Minibinder designs against ferrous iron transport protein A

The target was ferrous iron transport protein A from a Clostridiales bacterium.

Target sequence: MNDKLLPLDRLRVGQKGVVMDIAATDSEKRRFWDLGLIRGTTVESLHKSPSGDPIAYFIMGAVIALRNYDAEKVLVASSM

Starting binder sequence: MEEELEKVLEMEIEYEGYTVFVIVYARPDGTYLIVMELYDEKTGRFVKAKEVPLKGLDLTEKDVADVTEAVADHFVEEYEEEERQ

Predicted structure:
Amino acid sequence: MNDKLLPLDRLRVGQKGVVMDIAATDSEKRRFWDLGLIRGTTVESLHKSPSGDPIAYFIMGAVIALRNYDAEKVLVASSM
Amino acid sequence: MEEELEKVLEMEIEYEGYTVFVIVYARPDGTYLIVMELYDEKTGRFVKAKEVPLKGLDLTEKDVADVTEAVADHFVEEYEEEERQ
Repeated sequence: MNDKLLPLDRLRVGQKGVVMDIAATDSEKRRFWDLGLIRGTTVESLHKSPSGDPIAYFIMGAVIALRNYDAEKVLVASSM
Repeated sequence: MEEELEKVLEMEIEYEGYTVFVIVYARPDGTYLIVMELYDEKTGRFVKAKEVPLKGLDLTEKDVADVTEAVADHFVEEYEEEERQ
């Protein structure tokens, strides 16, 4: 098991991670995949308001905005 | 095939020495396109431009505006970082 695995919403602004898994139902996984949240994809946290919603991420040249509830389902391996 | 995009947001964000001009368009597929131009106040010239797709789940107009401001901040930070190199 990867000892650096954490929910996406725990990335700090400017921090990068690599998508490893999505803790969601199969139907929900398709929605995340359509946004580019596919295993192996690099994601960078761009902005997080004090309230935590929505959180903006940079993924493959696009910005993906997720509510905290959705972001916490995405598991990433942290990289610097 | 050319499609006209619907403008849904327009803003100017002032930073020290710069202004970012931003237009956000809605795309037919339900995503957005953020179009930005960076204006250098001291030289009177546009110095950088960027287009960024924006996607999300269940975004409101307020969400789009808030995220767009964050993207513009990042756009300025990128330019400032490039200038230091």

All structures and outcomes here were computed, and no binding was measured.

The first design combined D63E and D66N in the binder's helix. Asp63 touched target Pro54 and formed a salt bridge with target Arg67, while Asp66 had no steady contact. Predicted binding improved, and this design became the parent. Glu63 kept both interactions, Asn66 reached target Pro50, and binder Leu57 gained contacts, including a backbone hydrogen bond to target Arg67. Either mutation could have been responsible.

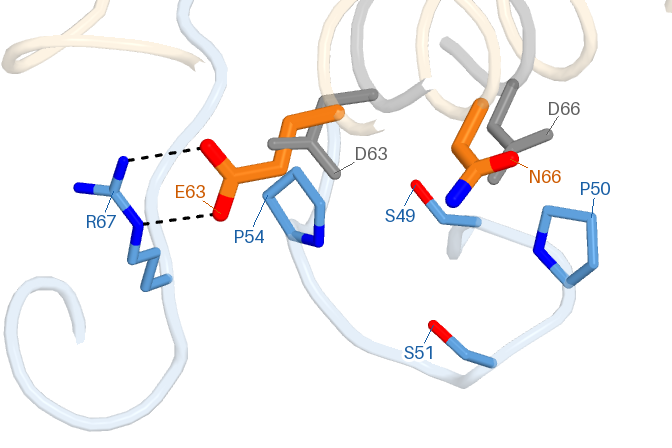
D63E and D66N near target Pro50, Pro54 and Arg67, with old side chains gray, new ones orange and target residues blue. Each close-up shows one of several predicted models, with close polar atoms joined by dashes; some don't hold up in repeat predictions, and the text doesn't count them.

K55R, L59K and E63Q came next. Binder Lys55 lay in a strand paired with target Val63 and Ala65, Leu59 rested on that alanine, and Glu63 bridged to target Arg67. The mutations made predicted binding far weaker. No reliable complex was modelled, so any blame on the lost acid or hydrophobic leucine was conjecture.

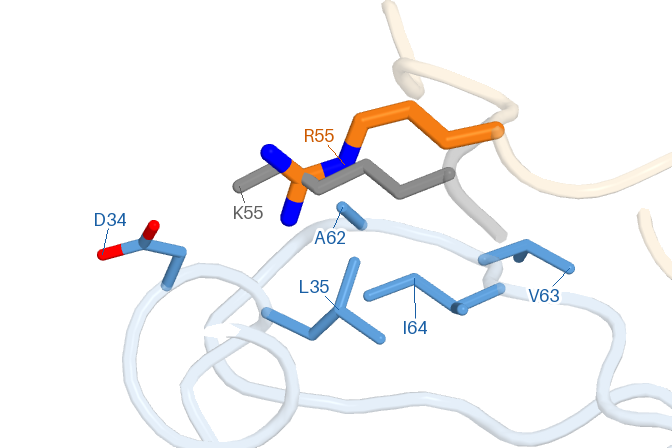
K55R beside target Leu35, Val63 and Ile64.

E63V and A70E replaced the binder's bridging glutamate and an alanine against target His47. With these mutations, the complex was predicted to form much less readily. Val63 still touched target Pro54, and Glu70 met the histidine, but the salt bridge vanished, as did backbone hydrogen bonds from binder residues 57 and 58 to target Arg67. Losing hold of that arginine was a likely cause.

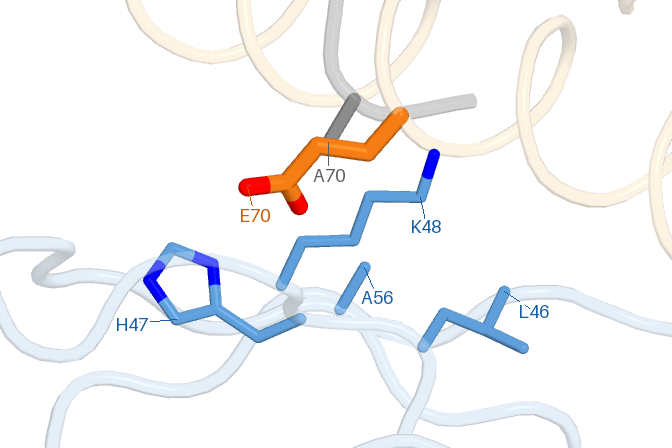
A70E near target Leu46, His47 and Lys48.

L57F and D73M followed. The binder's loop residue Leu57 sat among target Arg31, Phe32, Leu35 and Asp70, and Asp73 only grazed target His47. Introducing both was predicted to improve binding, and they were carried forward. Phe57 added target Leu66 to its neighbors, Met73 settled against the histidine, and binder Tyr15 and Asn66 gained hydrogen bonds to target His47 and Ser51, respectively. Fuller hydrophobic packing at either site could explain the gain.

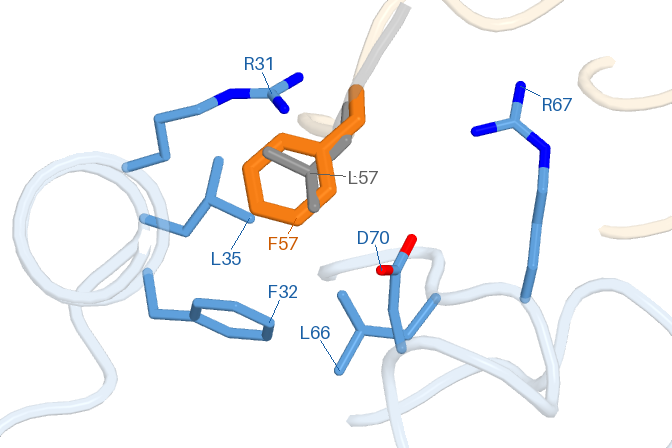
L57F among target Arg31, Phe32, Leu35 and Leu66.

V35A altered a binder strand residue with no steady target contact, and H74S a helix residue against target Leu46. The pair tended to leave predicted binding alone and was not kept. Ser74 retained the leucine contact and hydrogen-bonded to the backbone of target His47, with no evident net benefit.

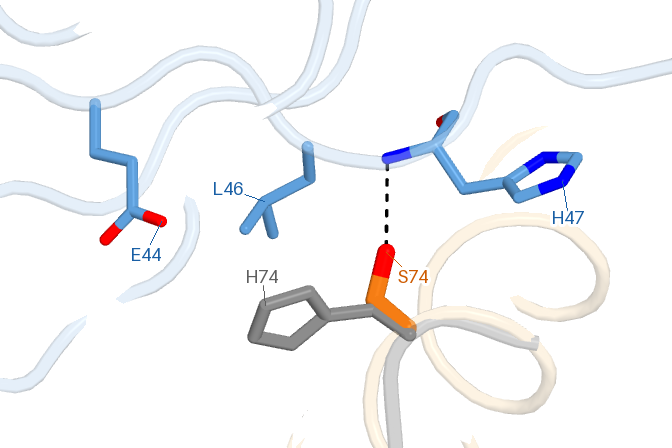
H74S beside target Leu46 and His47.

L54F and E69Y replaced binder residues that lay against target Val63 and Pro50, respectively. The model suggested a less potent binder than the parent. Phe54 additionally reached target Ala65 and Tyr69 stayed on the proline, while binder Lys55 shifted from target Ile64 to Leu35. The larger ring may have disturbed the paired strand.

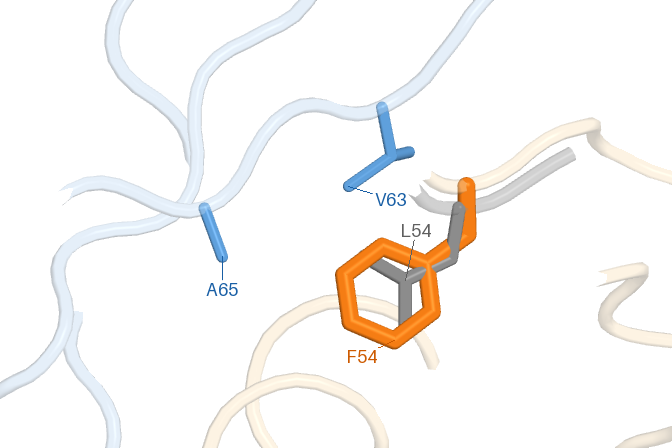
L54F beside target Val63 and Ala65.

I23T and E61L changed two binder residues without steady target contacts. In predicted binding, the variant was essentially unchanged, and the parent stayed. Neither new residue engaged the target, which probably explained the indifference.

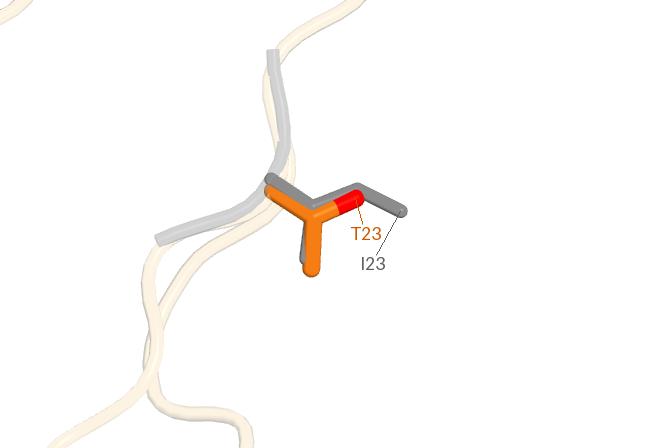
I23T, with no target residue close enough to draw.

K55R and E63Q returned without L59K. Binder Lys55 touched target Ile64 alongside its strand pairing, and Glu63 held the salt bridge. Together they made computed binding weaker. Arg55 preserved the pairing and added target Leu35, whereas Gln63 offered target Arg67 only a neutral hydrogen bond. The missing charge seemed the likelier cause.

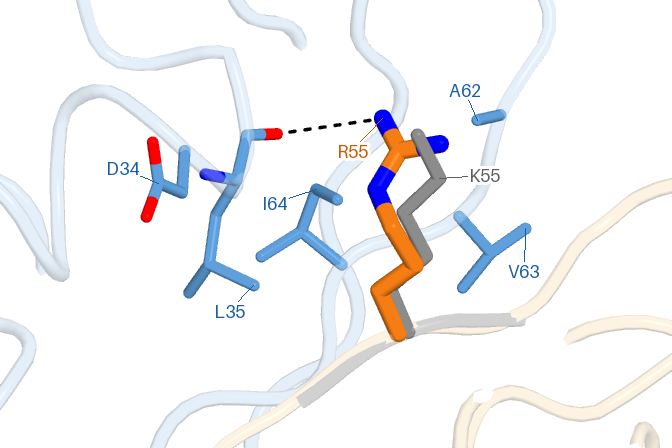
K55R near target Leu35, Ala62 and Ile64.

Y15E and G56D replaced a binder tyrosine hydrogen-bonded to target His47 and a loop glycine that brushed target Leu35 and Ala65. The modelled complex formed far less readily. Glu15 lost the histidine, Asp56 made no firmer contact, and binder Asn66 let go of target Ser51. Besides the lost bonds, the loop may have needed glycine's backbone freedom.

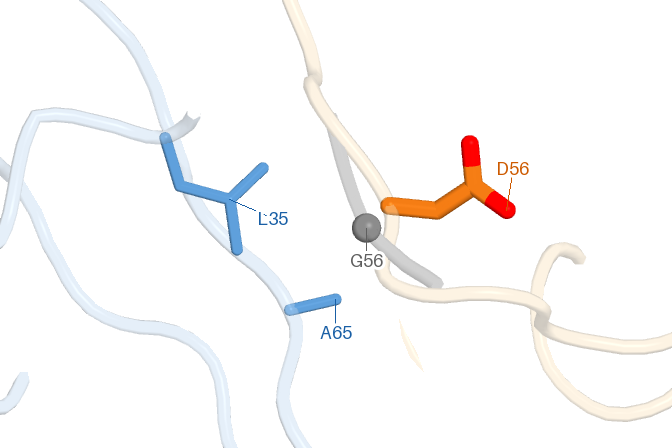
G56D near target Leu35 and Ala65.

F57W and L59E changed the binder loop, where Phe57 filled the site around target Phe32 and Leu35, and Leu59 covered target Ala65. With both introduced, binding was expected to weaken sharply. The model found no dependable placement for the binder. Tryptophan may have been too large, or glutamate unsuited to a nonpolar surface.

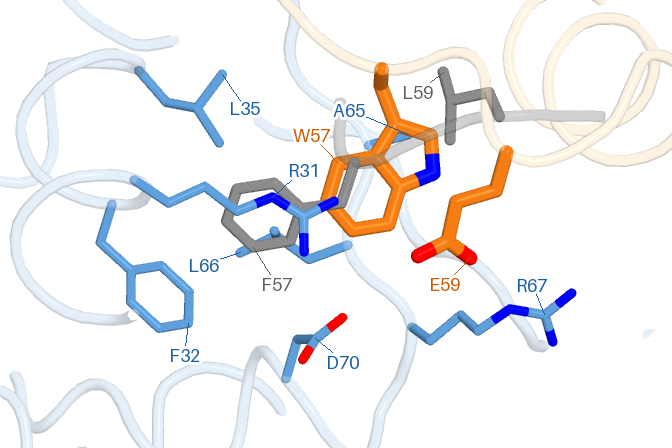
F57W and L59E near target Phe32, Leu35, Ala65 and Leu66.

E63R, M73D and E77R were then combined. Binder Glu63 paired with target Arg67, Met73 leaned on target His47, and Glu77 hydrogen-bonded to that histidine. This set worsened predicted binding greatly. Arg63 put a positive charge beside the target's arginine, which lost its bonds to the binder loop, and Asp73, Arg77 and Tyr15 all lost hold of the histidine. Both repulsion and lost contacts probably contributed.

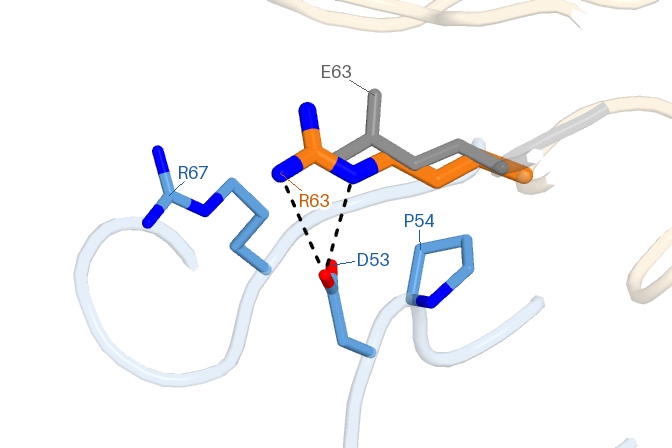
E63R near target Asp53, Pro54 and Arg67.

M1S and E4I, at binder positions with no steady target contact, were tried with H74S, whose histidine lay against target Leu46. The model rated this binder more potent, and it became the parent. Ser74 again bonded to the backbone of target His47, while Ser1 and Ile4 stayed clear of the interface. Since H74S had been neutral alongside V35A, the contacts did not settle where the gain came from.

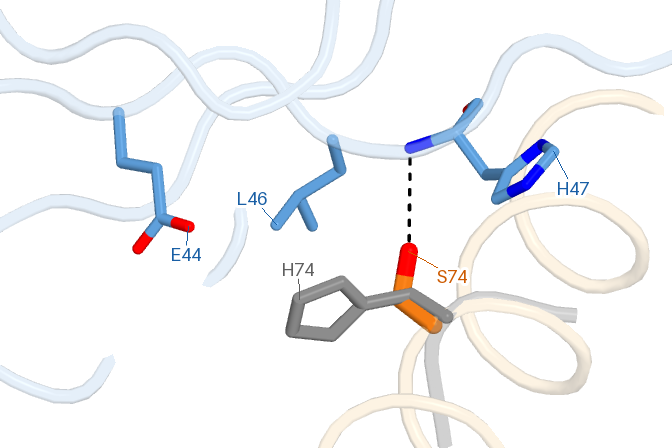
H74S near target Glu44, Leu46 and His47.

V52M and L54F enlarged two binder strand residues, both touching target Val63, with Val52 also on target Ala62. The variant's predicted binding was impaired. Met52 traded that alanine for target Phe58, and Phe54 again reached target Ala65. Both designs containing L54F had fared worse, suggesting that extra bulk did not suit this strand, though the mutation was never tested alone.

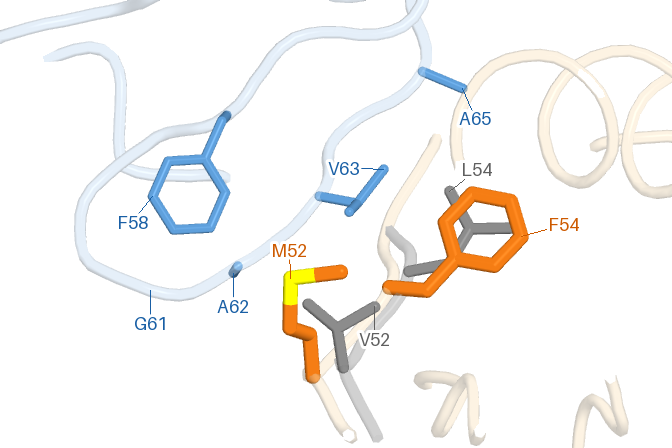
V52M and L54F near target Phe58, Ala62, Val63 and Ala65.

D58Q and E63K removed two binder acids. Asp58 had a salt bridge to target Arg31 and a backbone hydrogen bond to target Arg67, the partner of Glu63. The mutations made modelled binding much weaker. Gln58 had no steady contact, and Lys63 sat close to the like-charged arginine. Charge complementarity had apparently been lost at both sites.

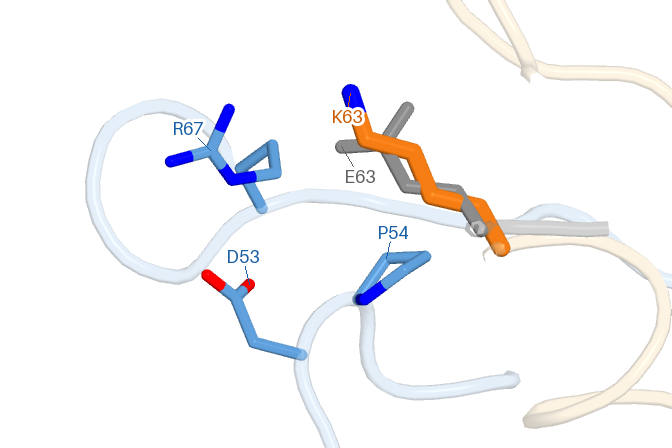
E63K beside target Asp53, Pro54 and Arg67.

V67M and E69R changed the binder's helix, where Val67 touched target Pro54 and Ala65, and Glu69 touched target Pro50. Upon these mutations, the predicted complex formed much less readily. Met67 extended to target Ile55 and Ala56, but Arg69 left the proline, and binder Tyr15 and Asn66 lost their hydrogen bonds to the target. The longer methionine may have nudged the helix out of position.

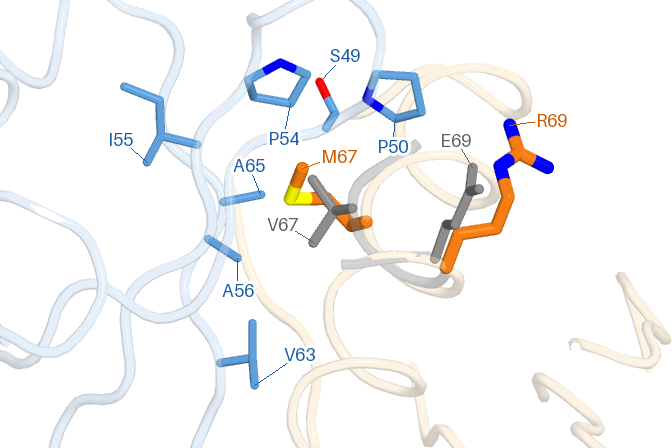
V67M and E69R near target Pro50, Pro54, Ala56 and Ala65.

P53Y and F57K replaced a binder proline against target Ala62 and the phenylalanine seated among target Arg31, Phe32, Leu35 and Leu66. With these in the binder, binding was predicted to fall steeply. Tyr53 kept its backbone bond to target Val63 but lost the alanine. Lys57 gave up the ring's packing and brought like charge near target Arg31, probably a poor match for this site.

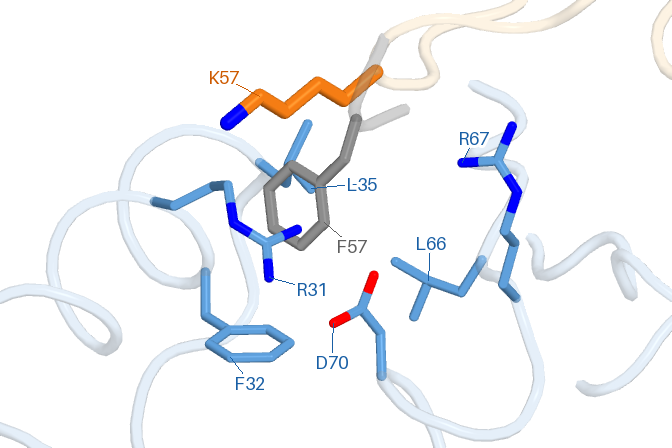
F57K among target Arg31, Phe32, Leu35 and Leu66.

Y15W and E63K changed the binder residues bonded to target His47 and Arg67, respectively. The pair strongly worsened computed binding. Trp15 touched the histidine without a hydrogen bond, Lys63 again faced a positive charge, and the binder loop lost its backbone bonds to the arginine. Repulsion was a likely factor, as in the other designs with a basic residue here.

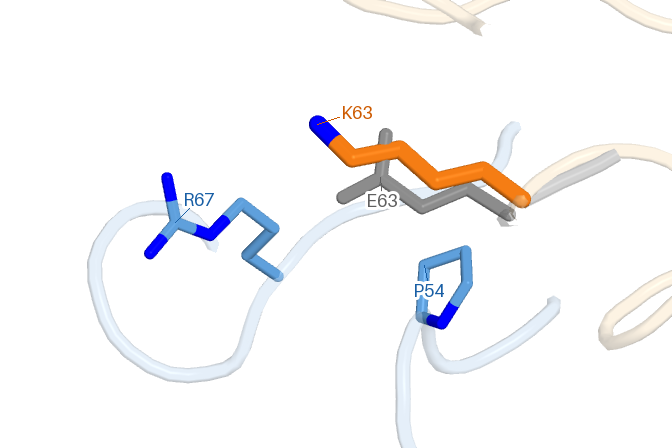
E63K beside target Pro54 and Arg67.

The best design carried M1S, E4I, L57F, D63E, D66N, D73M and H74S. It had a confidently modelled interface and was predicted to bind far better than the starting binder.

Final binder sequence: SEEILEKVLEMEIEYEGYTVFVIVYARPDGTYLIVMELYDEKTGRFVKAKEVPLKGFDLTEKEVANVTEAVAMSFVEEYEEEERQ

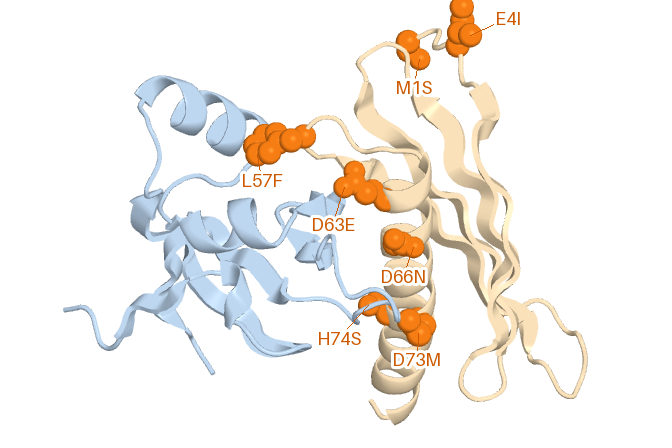
The final complex, with the target pale blue, the binder pale orange and side chains that differ from the start as orange spheres.

The predictions favored a binder strand at positions 52 to 55, paired with target Val63 and Ala65, with Val52 and Leu54 no bulkier. In the following loop they favored Gly56, phenylalanine at 57 for the site around target Phe32, Leu35 and Leu66, Asp58 for target Arg31, and a hydrophobic Leu59. Along the helix they favored an acid at 63 facing target Arg67, Asn66 by target Ser51, Glu69 on target Pro50, and compact Val67 and Ala70. Target His47 was best served by binder Tyr15, Met73, Ser74 and Glu77.

Because mutations always came in groups, these preferences were inferences. The clearest things to avoid were loss of the acid at 63, positive charge near either of these target arginines, and charged replacements for the loop's hydrophobic residues.